# A minibinder for a DNA packaging protein

Our target is a DNA packaging protein, possibly just one domain of it: MKQHMRIDNDVDNDLITSYQESAINYVVNAVGGCSDDDFYKENKEFNLAVRMLTDQYYRERTASTMNKATEVAYGVQSIILQLKPAYRNWRQEKNANISDRES

Our starting minibinder is: SKLEIIEHARQMAEKIPDPEAREEVLRVVDEAEEVVRRYLASGGESSEEIRRAAREVIAEVERLIRKYAGDLYAQPPLHVLRNVAKSLLN

Co-folded model of the target and the binder:
């Protein structure tokens, strides 16, 4: 199923880019900061959350009205709950390093 | 086609459970469709008037992206609309 994401047509390819951007924005807003923060670079948990949500958007692109938020939110929400305190600690460590150098 | 992409955004927006978000996103879908139809009526050429209209759509979409940042259902149609409108700037 997933290995066929890019074969349908040009419309699907354009939509996948938009889904990924949407997923990044949602996860970063929930975790904190900006998507270009170093915390997010090569972050396996973040990449997994974005991939999970992007895949869900793609699979449901033509679905009729169904509430799927609970299943995606459970998996993605679990990762977000792990990332939030990690991001807060990373940010506090970054700020402490700046303060030490301002002497 | 650009109109097919607009129709996908409309279908996504209709699924937004929050009625305020749904209404605002559907309004921007209509605005983006209007600009796309003017672009197509001009033979697929992005005049300065069309580019200006596209930038106005982008600004409103970005406002809604921020306003509904926590709305899982509002984000995909908004990002689709932003990319369609950006494609008119080329």

Every structure and every effect on binding here comes from computational prediction, and none from a laboratory test.

## The binder's loop and helix 4

We begin by changing the binder's tyrosine 73 to alanine and glutamine 75 to arginine, and the result is a large loss of predicted affinity. In the starting design, Tyr73 sits in a loop and rests against the target's Ala69, while Gln75, on helix 4, hydrogen bonds to the target's Asn25. The mutant cannot be placed on the target with any confidence. Losing an aromatic ring could be costly, and so could disturbing a hydrogen bond, but this pair alone cannot tell us which matters. The starting design remains our parent sequence, the best so far and the one we build on.

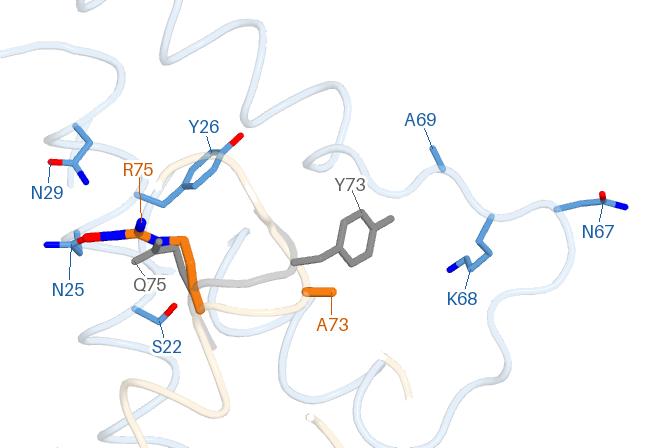
Tyrosine 73 to alanine and glutamine 75 to arginine near the target's Asn25, Tyr26 and Ala69, with old side chains in gray, new ones in orange and target residues in blue. The close-ups each come from a single predicted structure, whose polar contacts are dashed; the text follows the consensus of the predictions, so the two can differ.

With glutamine 75 to arginine alone, predicted binding weakens. Again there is no trustworthy pose to inspect. Glutamine's neutral amide is a natural partner for the target's Asn25, and the longer, charged arginine may not fit the same arrangement. The loss is smaller than for the pair, which suggests that removing the binder's Tyr73 does damage of its own. We keep Gln75.

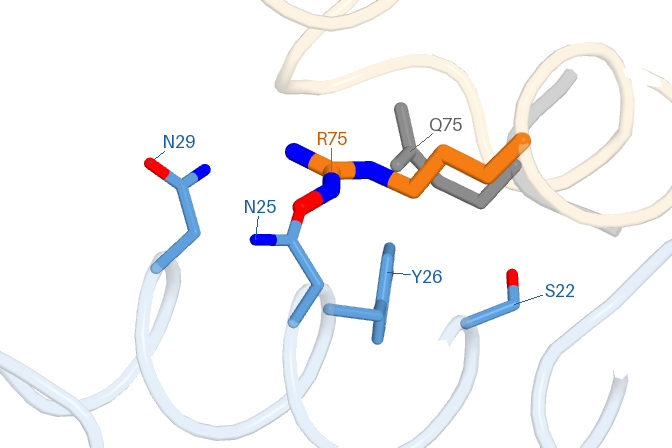
Glutamine 75 to arginine, beside the target's Ser22, Asn25, Tyr26 and Asn29.

Now we change alanine 69 to histidine and leucine 72 to methionine, both in the binder's loop, and the binder is expected to bind about as before. Its Ala69 lies against the target's Asn29, whereas histidine only grazes Asn29 and Tyr26. Its Leu72 contacts the target's Tyr26, Leu53 and Tyr57. Methionine keeps Tyr26 and the backbone hydrogen bond to Tyr57, and trades the other packing for the target's Ala73. The loop seems to tolerate some rearrangement, although the changes could be offsetting each other. Neither is carried forward.

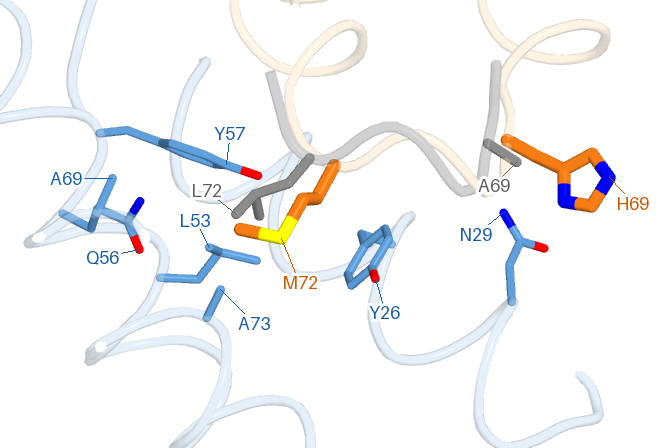
Alanine 69 to histidine and leucine 72 to methionine, among the target's Tyr26, Asn29, Leu53, Tyr57 and Ala73.

Changing histidine 79 to glutamine in the binder weakens predicted binding. His79 lies on helix 4, against a polar stretch of target helix formed by Ser18, Glu21, Ser22 and Asn25. Glutamine can also make hydrogen bonds, yet the model finds no dependable placement for this mutant. Polarity alone is apparently not enough, and the flat, rigid ring may be what suits this surface. His79 stays.

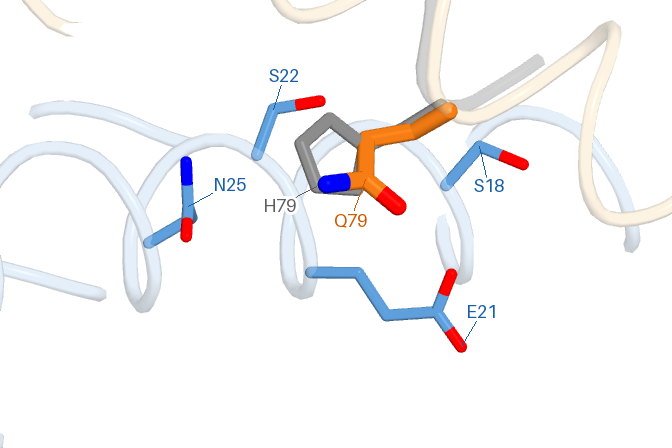
Histidine 79 to glutamine, facing the target's Ser18, Glu21, Ser22 and Asn25.

Carrying valine 80 to isoleucine, the binder improves on the parent sequence in predicted binding. Both side chains reach from helix 4 to the target's Leu15 and Ser18, and nearby the binder's Pro76 picks up a contact with the target's Ser22. Isoleucine keeps valine's branched, hydrophobic character and adds a carbon, so it probably fills the space beside Leu15 more snugly. This mutant becomes the parent sequence.

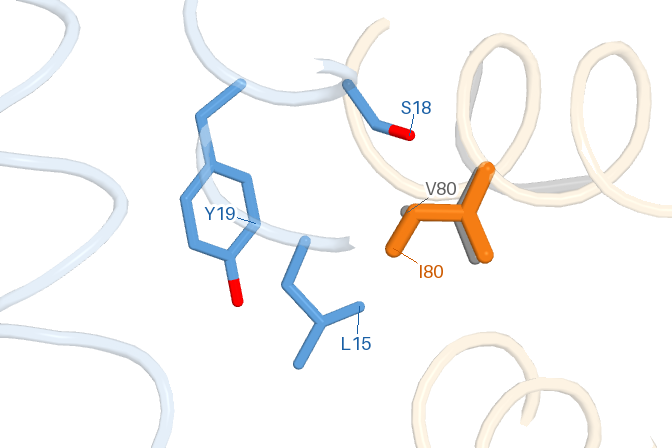
Valine 80 to isoleucine, next to the target's Leu15, Ser18 and Tyr19.

## The edge of the interface and beyond

The mutant with glutamate 4 to phenylalanine and glycine 70 to threonine shows a loss of predicted affinity. On the binder's helix 1, Glu4 only brushes the target's Ile7 and Val11, while phenylalanine settles against Val11. In the loop, Gly70 skims the target's Tyr26 and Asn29, and threonine skims only Tyr26. Elsewhere, the binder's Pro17 gains the target's Thr70, and the binder's Ile5 loses the target's Asp14. These shifts do not clearly explain the result. The loop may need glycine's freedom, but neither change is isolated, and we drop both.

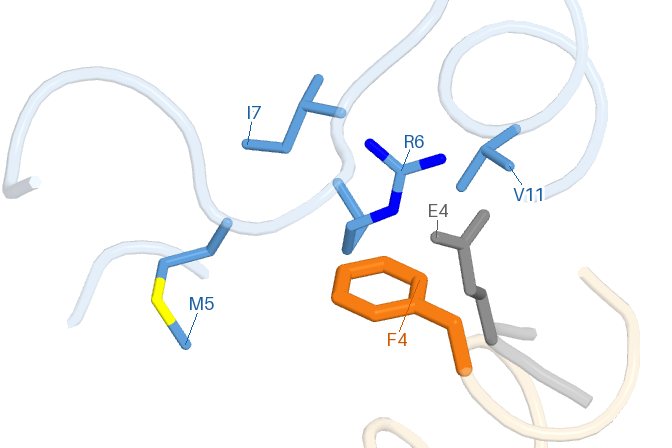
Glutamate 4 to phenylalanine, near the target's Met5, Arg6, Ile7 and Val11.

With glutamate 31 to arginine, predicted binding holds steady. This position is on the binder's helix 2, and neither side chain makes a lasting contact with the target, which probably explains why reversing the charge matters so little. The binder's Ile5 and Pro76 lose touch with the target's Val11 and Tyr19, respectively, at no evident cost. The parent sequence stands.

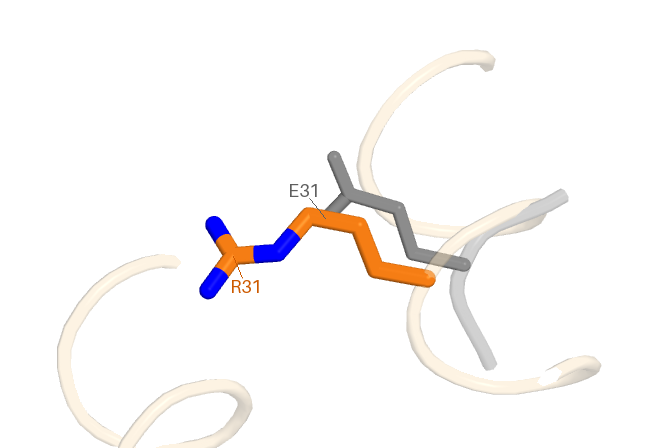
Glutamate 31 to arginine, with no target residue close enough to be drawn.

## The binding face of helix 4

Next we change asparagine 83 to threonine, and the binder is predicted to bind the target far less readily. The binder's Asn83 hydrogen bonds to the target's Ser18 and Glu21, and without it the model has no reliable pose. An amide can donate and accept hydrogen bonds through separate atoms. Threonine offers a lone hydroxyl on a shorter, branched side chain, and likely cannot span the same partners. We keep Asn83.

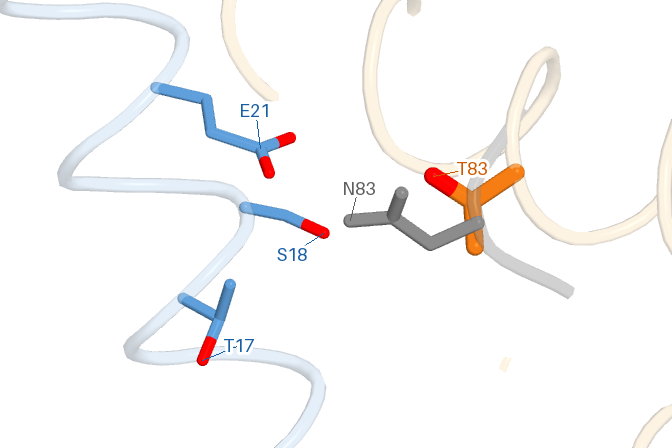
Asparagine 83 to threonine, opposite the target's Thr17, Ser18 and Glu21.

Changing glutamate 4 to alanine and glutamine 75 to isoleucine in the binder weakens predicted binding. Alanine gives up the faint contacts of Glu4. Isoleucine lies against the target's Ser22 and Asn25, but cannot make glutamine's hydrogen bond to Asn25. The binder's His79 gains a hydrogen bond to Ser22, while its Ala69, Pro76 and His79 lose packing on the target's Asn29, Tyr19 and Ser18, respectively. The missing amide is a plausible cause, in keeping with the arginine mutant at 75, though alanine may share the blame. Both changes are set aside.

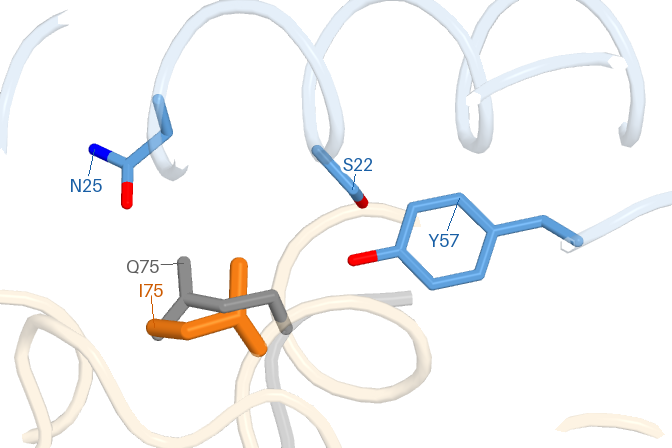
Glutamine 75 to isoleucine, beside the target's Ser22, Asn25 and Tyr57.

Carrying lysine 15 to glutamate and histidine 79 to leucine, the binder falls far below the parent sequence in predicted binding. Its Lys15, on helix 1, touches the target's Met66 in the parent model, and His79 covers the target's polar stretch from Ser18 to Asn25. The mutant's position on the target is too uncertain to read. Leucine would put a purely hydrophobic group against polar residues, and we have already seen glutamine fare worse than histidine here. Still, the charge reversal at 15 could contribute, and we keep neither.

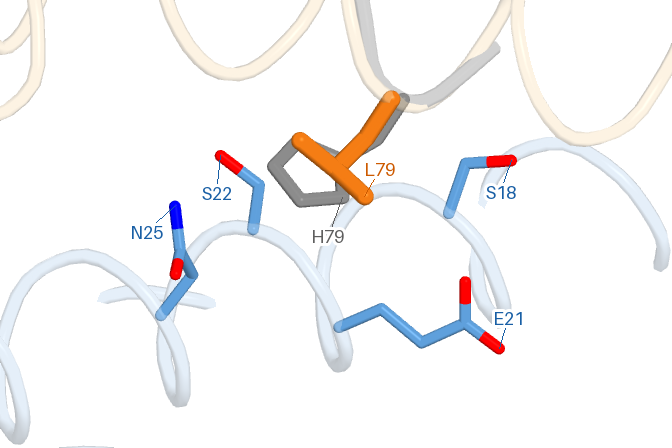
Histidine 79 to leucine, facing the target's Ser18, Glu21, Ser22 and Asn25.

For isoleucine 80 to lysine, the outcome is a large loss of predicted affinity. The binder's Ile80 nestles against the target's Leu15 and Ser18, and the lysine mutant yields no convincing complex. Burying a charge beside leucine would cost lysine its surrounding water. Taken with the step from valine to isoleucine, this suggests a site that favors a well-fitting hydrophobic side chain. Ile80 stays.

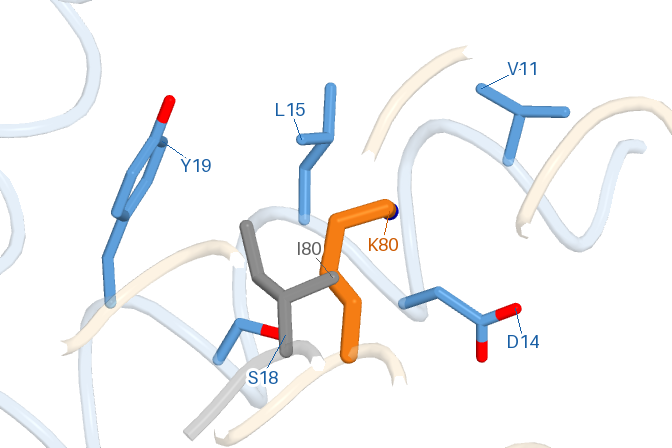
Isoleucine 80 to lysine, near the target's Asp14, Leu15, Ser18 and Tyr19.

## Across the interface: the loop and helices 1 and 4

With leucine 72 to glycine, predicted binding weakens. The binder's loop keeps its backbone hydrogen bond to the target's Tyr57, but the packing against Tyr26, Leu53 and Tyr57 disappears. The binder's Lys15 also loses the target's Met66. The backbone bond evidently does not do the whole job: glycine offers Tyr26 no side chain and probably loosens the loop. We stay with the parent sequence.

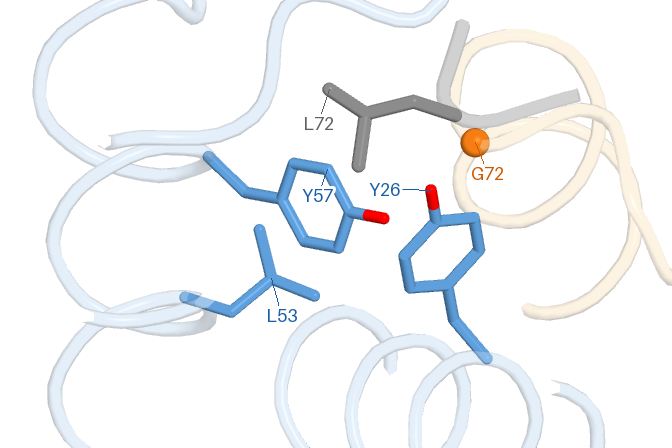
Leucine 72 to glycine, by the target's Tyr26, Leu53 and Tyr57.

Now we change isoleucine 5 to leucine and leucine 72 to proline, and the binder is expected to bind the target more readily. On helix 1, leucine keeps isoleucine's contacts with the target's Val11 and Asp14 and also reaches Leu15. In the loop, proline gives up packing on the target's Leu53 and Tyr57, but keeps Tyr26, adds the target's Val72, and preserves the backbone hydrogen bond to Tyr57. The binder's Gln75 backbone and His79 both gain hydrogen bonds to the target's Ser22. Leucine may fit better, and proline may steady the loop, but we cannot divide the credit. Both enter the new parent sequence.

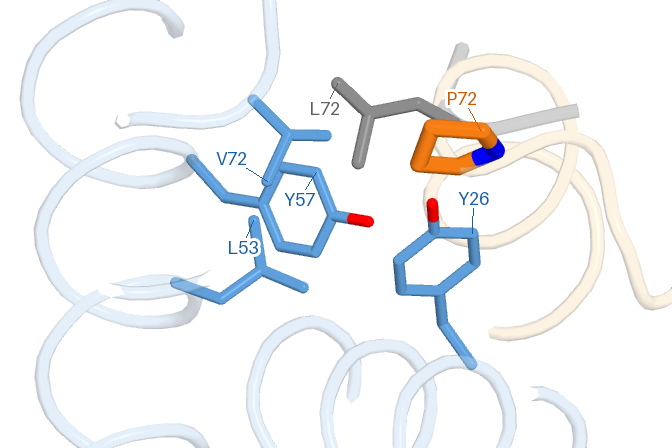
Leucine 72 to proline, among the target's Tyr26, Leu53, Tyr57 and Val72.

Changing leucine 5 to phenylalanine in the binder greatly weakens predicted binding. The ring touches the same target residues as leucine, Val11, Asp14 and Leu15, so its own contacts do not explain the drop. However, the binder's Glu4 loses the target's Val11, and its Ile80 loses the target's Ser18. One reading is that the bulkier ring props this end of the interface apart. We keep Leu5.

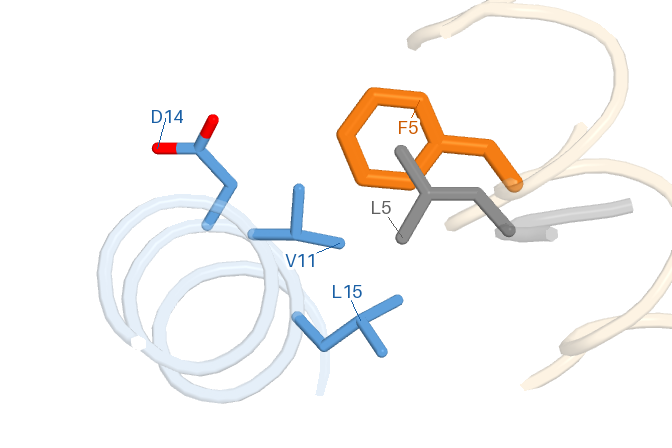
Leucine 5 to phenylalanine, against the target's Val11, Asp14 and Leu15.

Carrying aspartate 71 to glutamate and arginine 82 to phenylalanine, the binder is severely impaired in predicted binding relative to the parent sequence. Its Asp71, in the loop, has no consistent target contact, while Arg82, on helix 4, forms a salt bridge with the target's Glu21. The model cannot dock the mutant reliably. Phenylalanine has no charge to offer Glu21, making it the likelier culprit, though the change at 71 is not tested separately. We discard both.

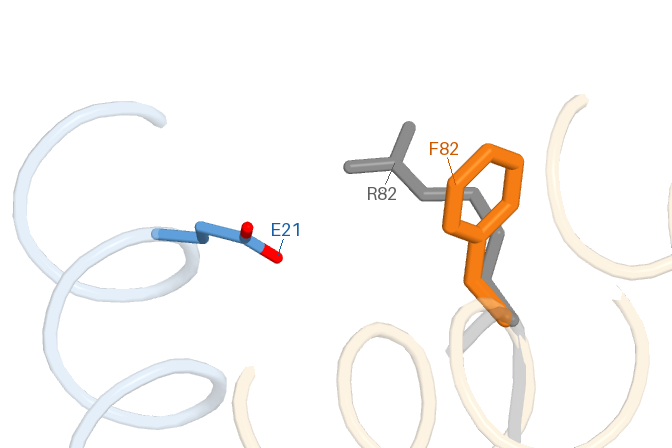
Arginine 82 to phenylalanine beside the target's Glu21, with the mutant laid onto the parent's pose.

## Further along helix 1

The mutant with lysine 15 to glutamine comes out about level in predicted affinity. In the current parent sequence, the binder's Lys15 hydrogen bonds to the backbone of Ala63 in a target loop. Glutamine rests against the target's Ser64 instead. Neither that hydrogen bond nor the positive charge seems essential, but the change brings no clear gain, so Lys15 remains.

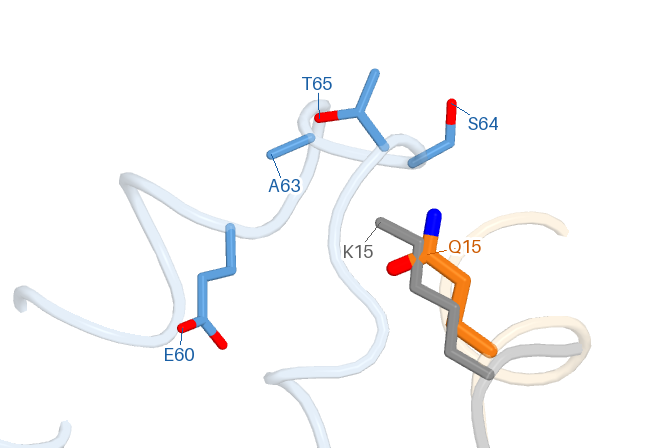
Lysine 15 to glutamine, near the target's Glu60, Ala63, Ser64 and Thr65.

With methionine 12 to histidine, predicted binding improves. The binder's Met12 simply leans on the target's Tyr19. Histidine keeps that packing, adds a hydrogen bond to Tyr19, and also contacts the target's Arg61. A ring with polar nitrogens plausibly suits these neighbors, since tyrosine and arginine both combine flat surfaces with hydrogen-bonding groups. We keep this change.

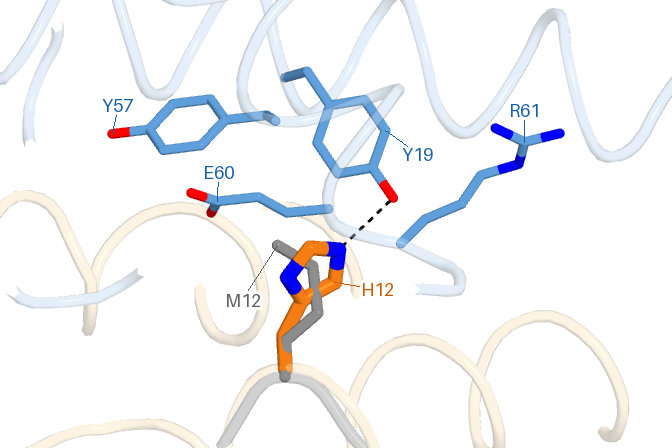
Methionine 12 to histidine, among the target's Tyr19, Tyr57, Glu60 and Arg61.

## What this target wants from a binder

That mutant is our best design overall: SKLELIEHARQHAEKIPDPEAREEVLRVVDEAEEVVRRYLASGGESSEEIRRAAREVIAEVERLIRKYAGDPYAQPPLHILRNVAKSLLN

It carries isoleucine 5 to leucine, methionine 12 to histidine, leucine 72 to proline and valine 80 to isoleucine. Its interface is modelled with confidence, and it is predicted to bind far better than the starting design.

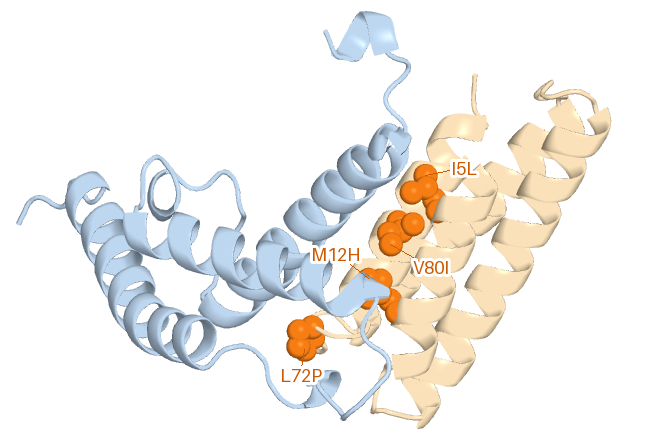
The whole final complex, with the target in pale blue, the binder in pale orange and the side chains that differ from the start as orange spheres.

Along the target's polar stretch from Ser18 to Asn25, the predictions favor specific polar partners on the binder's helix 4: Gln75 for Asn25, the His79 ring across the middle, and Asn83 for Ser18 and Glu21. They also favor keeping the binder's Arg82 paired with Glu21, although that evidence comes from a double change.

Around the target's Val11 and Leu15, they favor branched hydrophobic side chains, with leucine at binder position 5 and isoleucine at 80. Beside the target's Tyr19 and Arg61, they favor histidine at binder position 12. In the binder's loop, they favor keeping Tyr73 and having a side chain at 72 that rests on the target's Tyr26; proline does well there in company with Leu5. Binder positions 15 and 31 are more forgiving, at least of glutamine and arginine, respectively.

The predictions argue against a bulky ring at binder position 5, a lysine at 80, a glycine at 72, and replacing the polar side chains that helix 4 presents to the target, even with other polar ones.